# Helix against strand and helix: a minibinder for ribosome-binding factor A

The site on ribosome-binding factor A from Clostridium botulinum posed a mixed chemical problem. Its helices and strands displayed hydrophobic side chains alongside serines, charged groups and exposed backbone. Covering a hydrophobic surface is generally favorable, but covering a polar group takes away its water, a cost that a new hydrogen bond must repay. A helical minibinder of 92 residues had to manage both kinds of surface at once.

Target sequence: MAKYRAGRINEEVKKEVSNIIHNDIKDPRLSAMVSVTDVNVTKDLKYAKVYVSIFGNEKAKEESLQALKSSVGFIRKEVGRRVKLRNTPEVIIEVDNSIERGMHIDELLHSIKENESNDN

Starting binder sequence: HSPAEDEKKKRIIIKASMKILEYVMKKFPEFKKDLSVDEVKRELKELLLKAPLKELAEVTKKFLKKKFKNYPNAFIILMYLIMEVIDKVMNQ

Predicted structure:
Amino acid sequence: MAKYRAGRINEEVKKEVSNIIHNDIKDPRLSAMVSVTDVNVTKDLKYAKVYVSIFGNEKAKEESLQALKSSVGFIRKEVGRRVKLRNTPEVIIEVDNSIERGMHIDELLHSIKENESNDN
Amino acid sequence: HSPAEDEKKKRIIIKASMKILEYVMKKFPEFKKDLSVDEVKRELKELLLKAPLKELAEVTKKFLKKKFKNYPNAFIILMYLIMEVIDKVMNQ
Repeated sequence: MAKYRAGRINEEVKKEVSNIIHNDIKDPRLSAMVSVTDVNVTKDLKYAKVYVSIFGNEKAKEESLQALKSSVGFIRKEVGRRVKLRNTPEVIIEVDNSIERGMHIDELLHSIKENESNDN
Repeated sequence: HSPAEDEKKKRIIIKASMKILEYVMKKFPEFKKDLSVDEVKRELKELLLKAPLKELAEVTKKFLKKKFKNYPNAFIILMYLIMEVIDKVMNQ
């Protein structure tokens, strides 16, 4: 029973953390676009690791990360209310750069342009 | 801005957008029951083929907002990456 709940807990926490970050954090430093790419709640329910990709210039990224880190107490409180956890995990914000590293736009465009030249 | 150059830029944007769609949708397994990668790619491609080059950004924004309404995390990534492609191609 506990392991089935842990899997559902990750999905439920991800859903609610995503909603909180997108709609409920009013800190004006949260100016960049933020995507929650994964959530991992530890089995003992002590921690919820929230992985975020942040998109924008470097200043907007840094300010947005600081806004998120300043908001972990608020996020934790709202997660406990919405997911109805007996023990609400502490929220830890982790930066996920894997999308930017895995999808290099300039390399993608360069590859497509080379194929267009060859087809002509 | 010749018609041939516009069509070449449009083809590049469409090809890049299809690769971005596939990449991002494969990273977010929560919508695989509701959305087919191949069908989403086909739907967007058809819309972009019909639109003039200068409208691709708006057509894409409307499509992504509607198609990924329930998947805001994928929507945000797709919006960022595809708009960056359009901006880079249009400003080259």

All structures and changes in binding described here came from computer prediction, and none was measured at the bench. Each mutant was built on the best design so far, called the incumbent, and was compared with it.

## The binder's fifth helix at the target's strands

The first mutant changed binder Asn73 to Asp, and predicted affinity stayed about level. In the fifth helix, Asn73 had hydrogen bonded to target Ser18 and the backbone of target Val36, while its own backbone bonded to target Ser35. Asp, which is nearly the same shape, preserved this network and added a hydrogen bond to target His22. Elsewhere, binder Lys33 gained a salt bridge to target Glu11, but other contacts lapsed, including that of binder Ile76 with target His22. The position appeared to tolerate a negative charge without profiting from it, and Asn was kept.

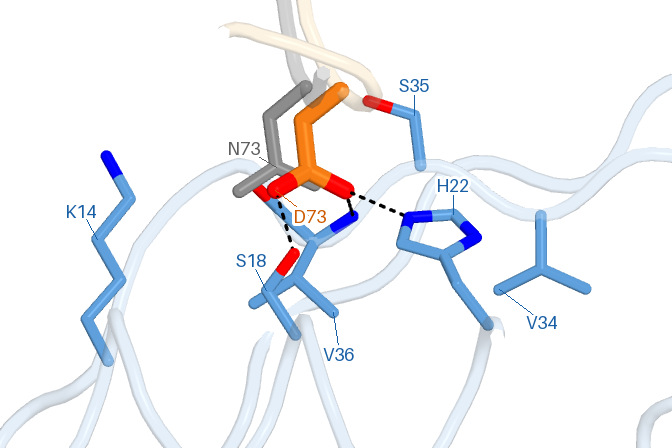
Binder Asn73 to Asp, with the old side chain in gray, the new one in orange and target residues including Ser18, His22, Ser35 and Val36 in blue. Dashes in these pictures mark polar contacts in a single prediction; the text follows the consensus of the predictions, so the two can differ.

Changing the same Asn73 to Ser gave a predicted loss. Ser retained the hydrogen bonds with target Ser35 and Val36, but it no longer rested against those residues or bonded to target Ser18. Binder Pro72 also parted from target His22. Polarity alone seemed insufficient, probably because Ser was too short to span the gap between the target's strand and helix.

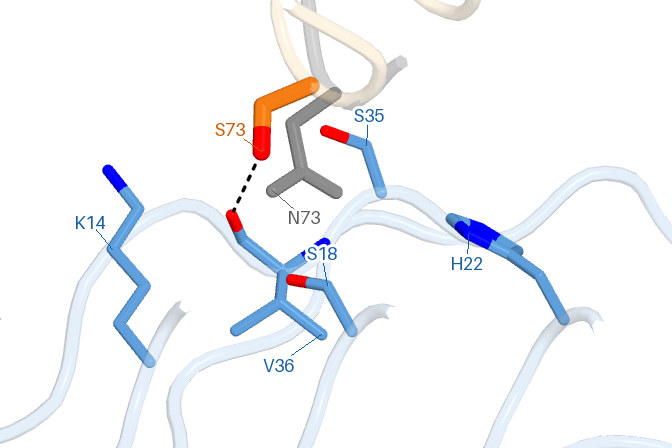
Binder Asn73 to Ser, shown with target Ser18, His22, Ser35 and Val36.

The next mutant combined binder Tyr23 to Phe, Leu35 to Phe and Ile76 to Asn, and it was predicted to bind more weakly. Phe23, in the first helix, added contact with target Ile99, while loop position 35 made no lasting contact in either form. Ile76 had nestled against target His22, Met33, Val34, Ser35 and Phe55. Asn76 stayed against Met33 and hydrogen bonded to His22 and the Val34 backbone, but left Ser35 and Phe55. The salt bridge from binder Glu30 to target Lys14 also disappeared, as did the contact of binder Phe28 with target Thr37. Poorer packing was a plausible cause, although no single change could be blamed.

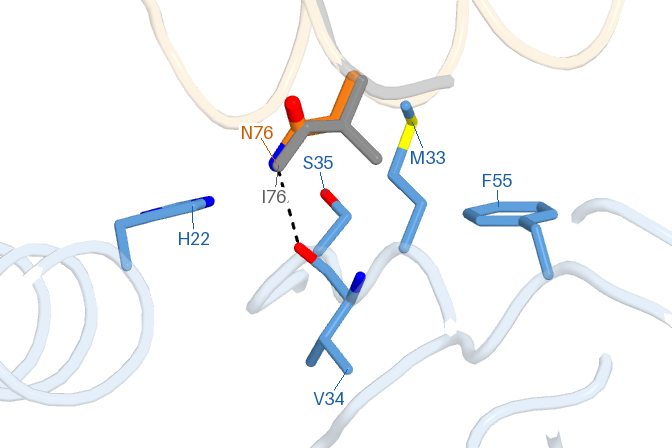
Binder Ile76 to Asn, among target His22, Met33, Val34, Ser35 and Phe55.

## The hydrophobic face and its polar borders

Binder Val85 to Ala produced a slight predicted gain. Farther along the fifth helix, Val85 had leaned on target Ile105, whereas Ala only grazed Ile105 and Leu109. Binder Ile20 now reached target Ile105, and binder Ala16 lost touch with target Leu108. The smaller side chain may have let the helices settle a little differently against the target. This mutant became the incumbent, carrying Ala85 forward.

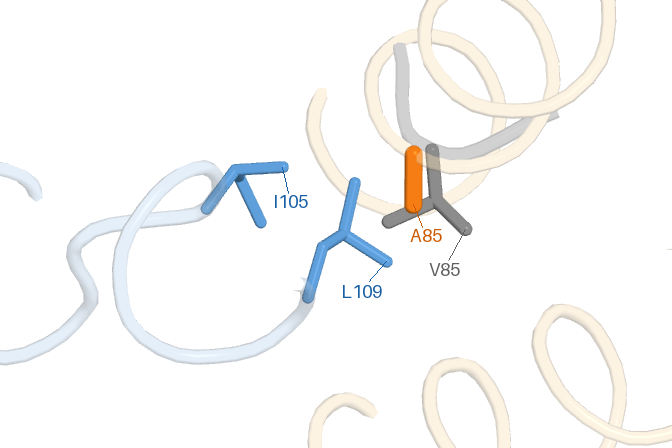
Binder Val85 to Ala, beside target Ile105 and Leu109.

With binder Ile77 changed to Leu, predicted affinity fell. Both isomers lay against target Ser35, Phe55 and Ile99. Neighboring binder Ile76 lost its contact with target His22, but binder Tyr23 and Lys27 gained hydrogen bonds to target Ser98, so the contacts gave no clear explanation. Leu branches farther from the backbone than Ile, and that shape may have fitted less comfortably.

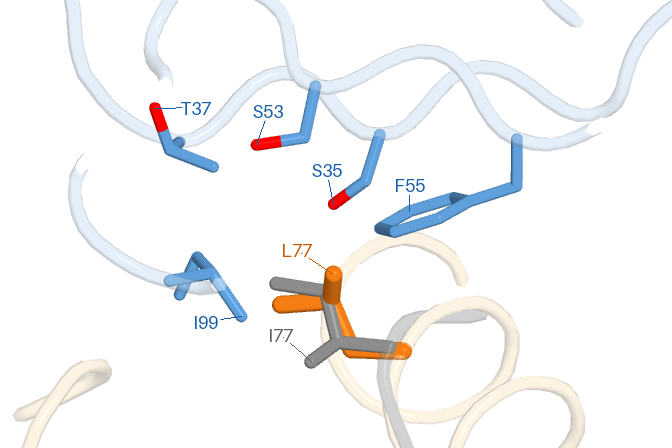
Binder Ile77 to Leu, with target Ser35, Thr37, Ser53, Phe55 and Ile99.

A mutant carrying binder Lys15 to Arg, Tyr23 to Trp and Tyr80 to Leu showed a predicted loss. Arg15 kept the lysine's contacts and added a salt bridge to target Asp119, Trp23 extended to target Ile99, and Leu80 stayed on target Phe55. The unchanged binder Ile76, however, came away from target His22, Val34 and Ser35. The new contacts may have been outweighed by looser packing at the strands, but the responsible change was not isolated.

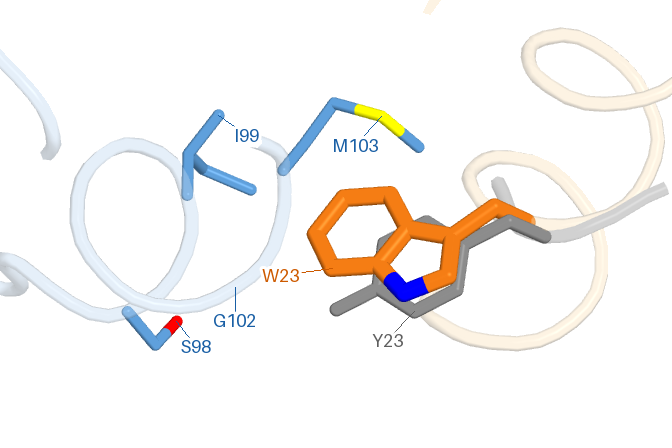
Binder Tyr23 to Trp, near target Ser98, Ile99, Gly102 and Met103.

Binder Tyr23 to Phe, Asn73 to Asp and Ile76 to Asn together left predicted affinity essentially unchanged. Phe23 again reached target Ile99, and Asp73 again added a hydrogen bond to target His22. Asn76 held only target Met33 and the Val34 backbone, while binder Lys27 and Lys33 formed salt bridges with target Asp96 and Glu11, respectively. Added contacts may have offset the reduced packing at position 76. None of these changes was adopted from this mutant.

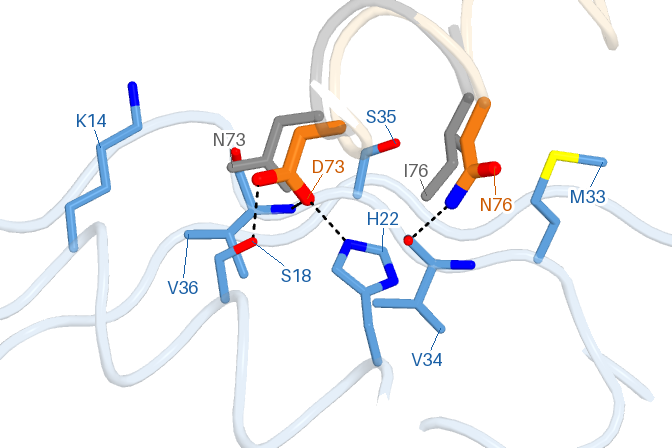
Binder Asn73 to Asp and Ile76 to Asn, with target Ser18, His22 and Met33 through Val36.

Changing binder Arg11 to Lys made no appreciable difference to predicted binding. In the first helix, Arg11 had formed a salt bridge with target Glu116, which the shorter Lys scarcely reached. That ion pair probably contributed little, as is common when water competes for the charges. The incumbent kept Arg.

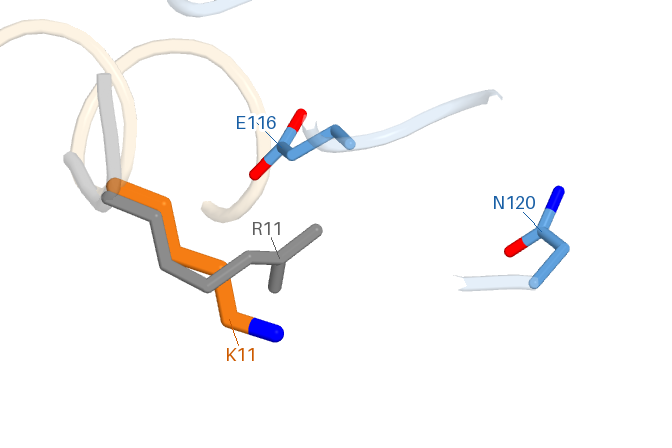
Binder Arg11 to Lys, near target Glu116 and Asn120.

When binder Tyr23 to Phe was tried alone, predicted affinity rose. The ring still lay over target Gly102 and Met103 and now also met target Ile99, while binder Lys27 gained a hydrogen bond to target Ser98. Glycine leaves a flat spot on a helix that a ring can cover, and removing the hydroxyl probably suited this largely nonpolar patch. Phe23 joined the incumbent. It had already appeared in a losing mutant and a neutral one, which showed how companion changes could conceal a useful substitution.

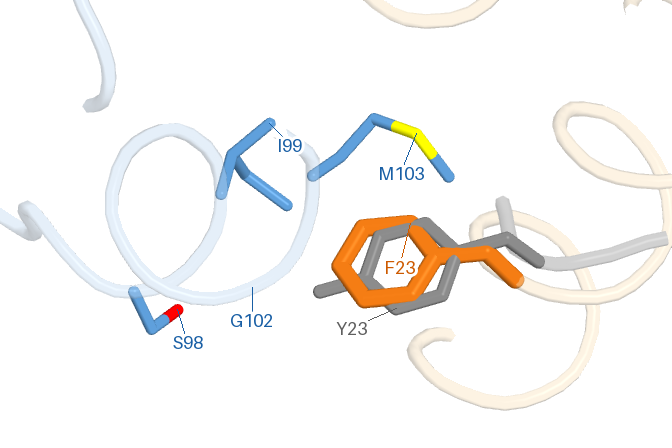
Binder Tyr23 to Phe, with target Ser98, Ile99, Gly102 and Met103.

The mutant with binder Lys8 to Arg, Leu47 to Ala and Ile77 to Val was predicted to bind slightly more tightly. Position 8, in the first helix, only brushed the target before and after, and position 47, in the third, had no persistent contact. Val77 remained against target Phe55 and Ile99 but gave up target Ser35. Unlike Leu, Val shares the branching of Ile next to the backbone, which may explain why it was accommodated. The contacts did not reveal the source of the gain, and all three changes passed into the incumbent.

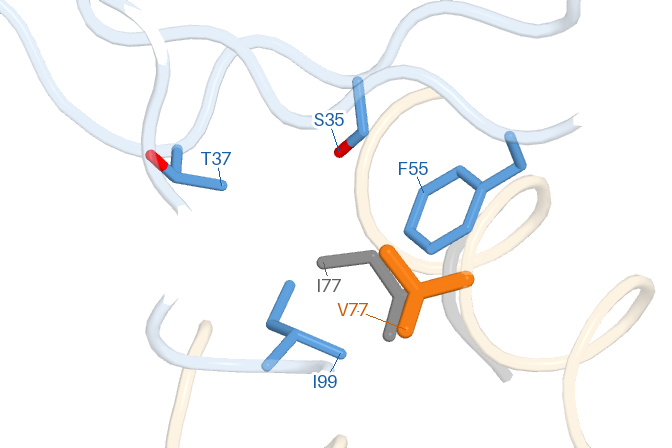
Binder Ile77 to Val, beside target Ser35, Thr37, Phe55 and Ile99.

## Along the fifth helix, from target His22 to target Asp106

Combining binder Lys15 to Arg, Asn73 to Met and Ile76 to Tyr caused a large predicted loss. Position 15 remained against target Ile112. Met73 touched target Lys14, Ser18 and Val36 but made none of the hydrogen bonds of Asn. Tyr76 kept target His22 and Met33 while losing Val34, Ser35 and Phe55. Covering polar groups without bonding to them was a likely cost, as was fitting a large ring into the place of Ile, though their shares could not be separated.

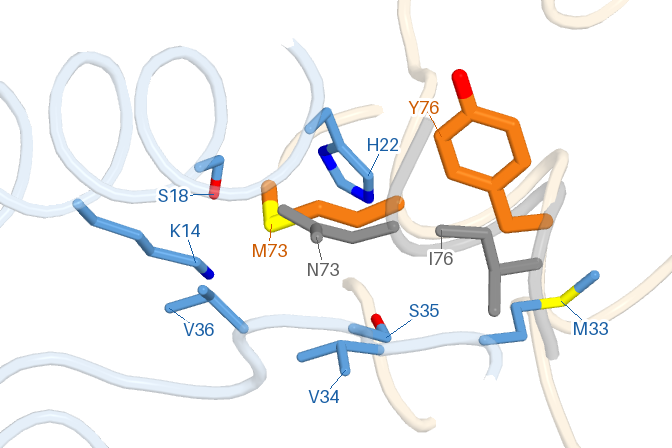
Binder Asn73 to Met and Ile76 to Tyr, with target Lys14, Ser18, His22 and Met33 through Val36.

On its own, binder Ile76 to Leu lowered predicted affinity. Leu stayed with target His22 and Met33 but no longer met Val34, Ser35 or Phe55, and binder Pro72 slipped off target His22. New polar contacts, from binder Lys27 to target Asp96 and from binder Tyr80 to the backbone of target Gly56, did not make up the difference. Since Leu matches Ile in size and is similarly hydrophobic, the result pointed to a requirement for shape.

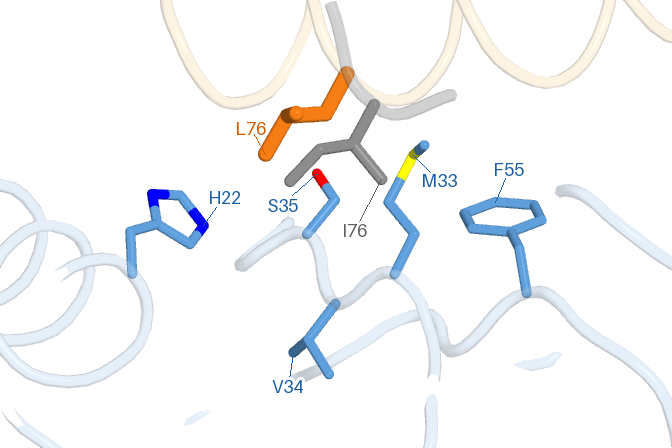
Binder Ile76 to Leu, with target His22, Met33, Val34, Ser35 and Phe55.

Binder Glu84 to Tyr brought a predicted loss. Tyr rested on target Ile105, as Glu had, and added a hydrogen bond to target Asp106. Nearby, however, binder Leu81 lost its packing against target Met103, and binder Lys88 its packing against Asp106. The bulky ring may have disturbed its neighbors on the helix by more than the hydrogen bond was worth.

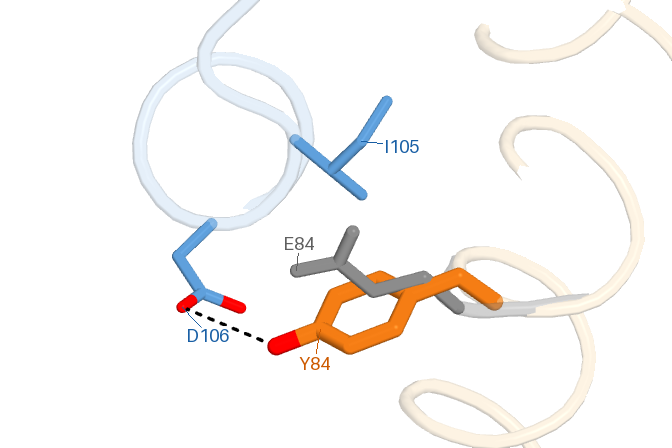
Binder Glu84 to Tyr, next to target Ile105 and Asp106.

After binder Asn73 was changed to Ile, predicted affinity fell steeply. The complex could not be modelled reliably, so there were no new contacts to interpret. An Ile side chain cannot form the hydrogen bonds that Asn made with target Ser18 and the Val36 backbone, and their absence was a reasonable suspect.

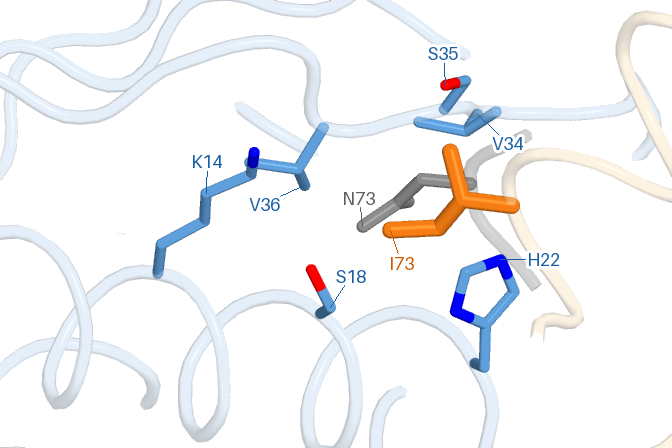
Binder Asn73 to Ile, drawn with target Ser18, His22, Ser35 and Val36.

A mutant with binder Phe23 to Ile, Asn73 to Tyr and Lys88 to Arg was predicted to bind far more weakly. Its placement on the target was also too uncertain to read. The changes removed the ring over target Gly102, replaced the small amide at the strands and altered the salt-bridge partner of target Asp106. Earlier single changes suggested position 73 as a cause, but the other two could have contributed.

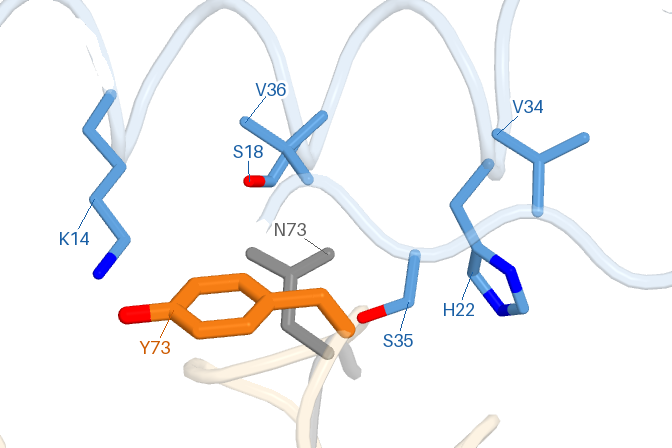
Binder Asn73 to Tyr, drawn with target Lys14, Ser18, His22 and Val34 through Val36.

Binder Ile12 to Met, Asn73 to His and Tyr80 to Trp together gave a large predicted loss. Position 12 moved from target Ile112 and Lys113 to Leu109, and Trp80 spread beyond target Phe55 to Met33 and Gly56. His73 retained only the bond from its own backbone to target Ser35. Binder Phe23 also left target Ile99, and binder Glu30 lost its salt bridge to target Lys14. Although polar, His apparently could not reproduce the geometry of Asn in this combination, and the disturbance reached well beyond that position.

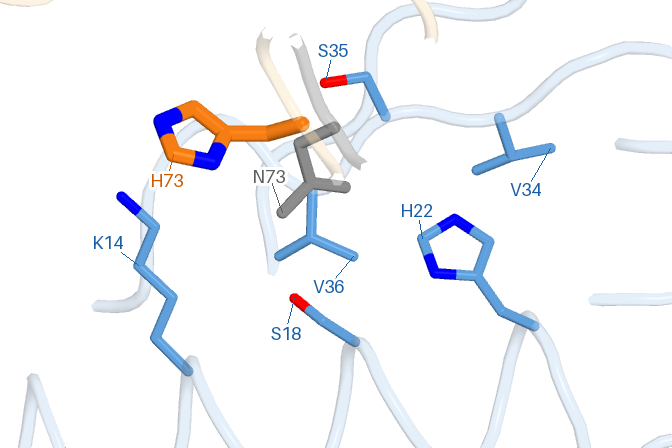
Binder Asn73 to His, near target Lys14, Ser18, His22, Ser35 and Val36.

Changing binder Glu84 to Trp weakened predicted binding. Trp kept the contact with target Ile105, but binder Lys88 again lost its packing against target Asp106. Polar contacts gained elsewhere by binder Arg8 and Lys33 did not compensate. Tyr and Trp had now produced the same local loss, suggesting that a large ring at position 84 crowded the lysine one turn away.

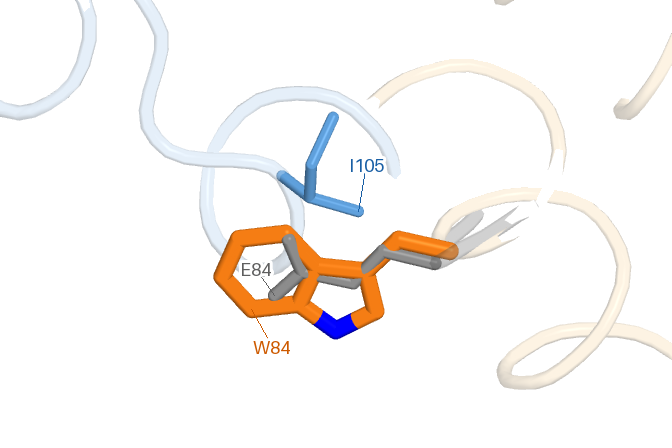
Binder Glu84 to Trp, beside target Ile105.

For binder Lys15 to Leu, Ile76 to Leu and Met83 to Leu, the result was a predicted loss. Leu15 lay against target Ile112 as Lys had, and position 83 had no regular target partner with either residue. Leu76 once more withdrew from target Val34, Ser35 and Phe55, while binder Pro72 left target His22 and binder Lys88 left target Leu109. Because Leu76 had been unfavorable alone, it offered the simplest explanation.

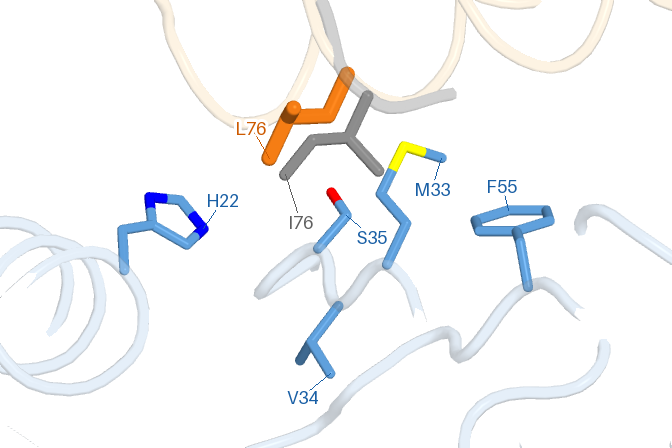
Binder Ile76 to Leu, shown among target His22, Met33 through Ser35, and Phe55.

## The binder loop beside target Thr37

With binder Phe28 changed to His, predicted affinity dropped sharply. From the loop after the first helix, Phe28 had touched both target Thr37, on a strand, and target Ile99, on a helix. His kept only Thr37. Binder Glu30 lost its salt bridge to target Lys14 and binder Ile76 left target Phe55, although some packing appeared elsewhere. The smaller, more polar ring was probably a poor bridge between these two parts of the site, and the incumbent kept Phe.

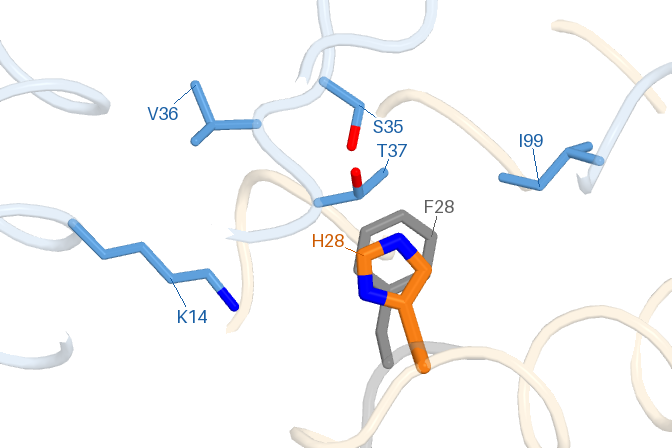
Binder Phe28 to His, with target Lys14, Ser35, Val36, Thr37 and Ile99.

## The interface as a whole

The best design overall carried Lys8 to Arg, Tyr23 to Phe, Leu47 to Ala, Ile77 to Val and Val85 to Ala. It was predicted to bind far more tightly than the starting binder, and its interface was modelled with confidence.

Final binder sequence: HSPAEDERKKRIIIKASMKILEFVMKKFPEFKKDLSVDEVKRELKEALLKAPLKELAEVTKKFLKKKFKNYPNAFIVLMYLIMEAIDKVMNQ

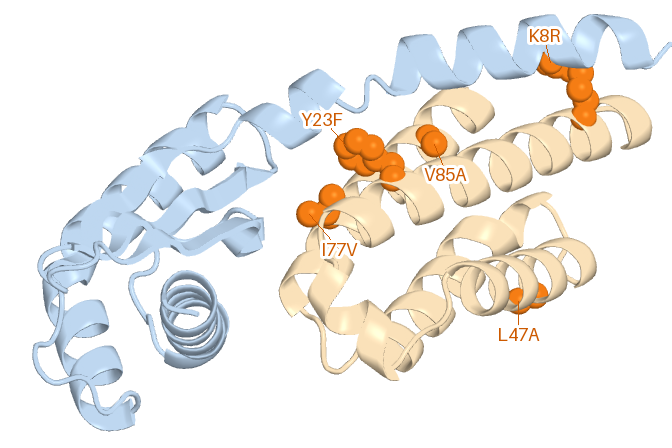
The whole final complex, with the target in pale blue, the binder in pale orange and the side chains that differ from the start as orange spheres.

At the target's strands, the predictions favored a compact hydrogen-bonding residue at binder position 73, either Asn or Asp, able to link target Ser18 with the Val36 backbone. Beside it they favored hydrophobic side chains branched next to the backbone: Ile at binder position 76, reaching from target His22 to Phe55, and Val or Ile at position 77. Toward the target's helices they favored Phe at binder position 23 over target Ile99, Gly102 and Met103, Phe at binder position 28 between target Thr37 and Ile99, and, by a slight margin, a small Ala at binder position 85. The salt bridge from binder position 11 seemed to matter little.

On the binder, the predictions argued against shorter, nonpolar or bulky residues at position 73, Leu at 76 or 77, large aromatic rings in place of Glu84, and His at 28. Extra hydrogen bonds and salt bridges often accompanied a predicted loss, so they were a poor guide by themselves. What the predictions favored was a well-matched polar residue at the strands, with closely fitted hydrophobic side chains around it.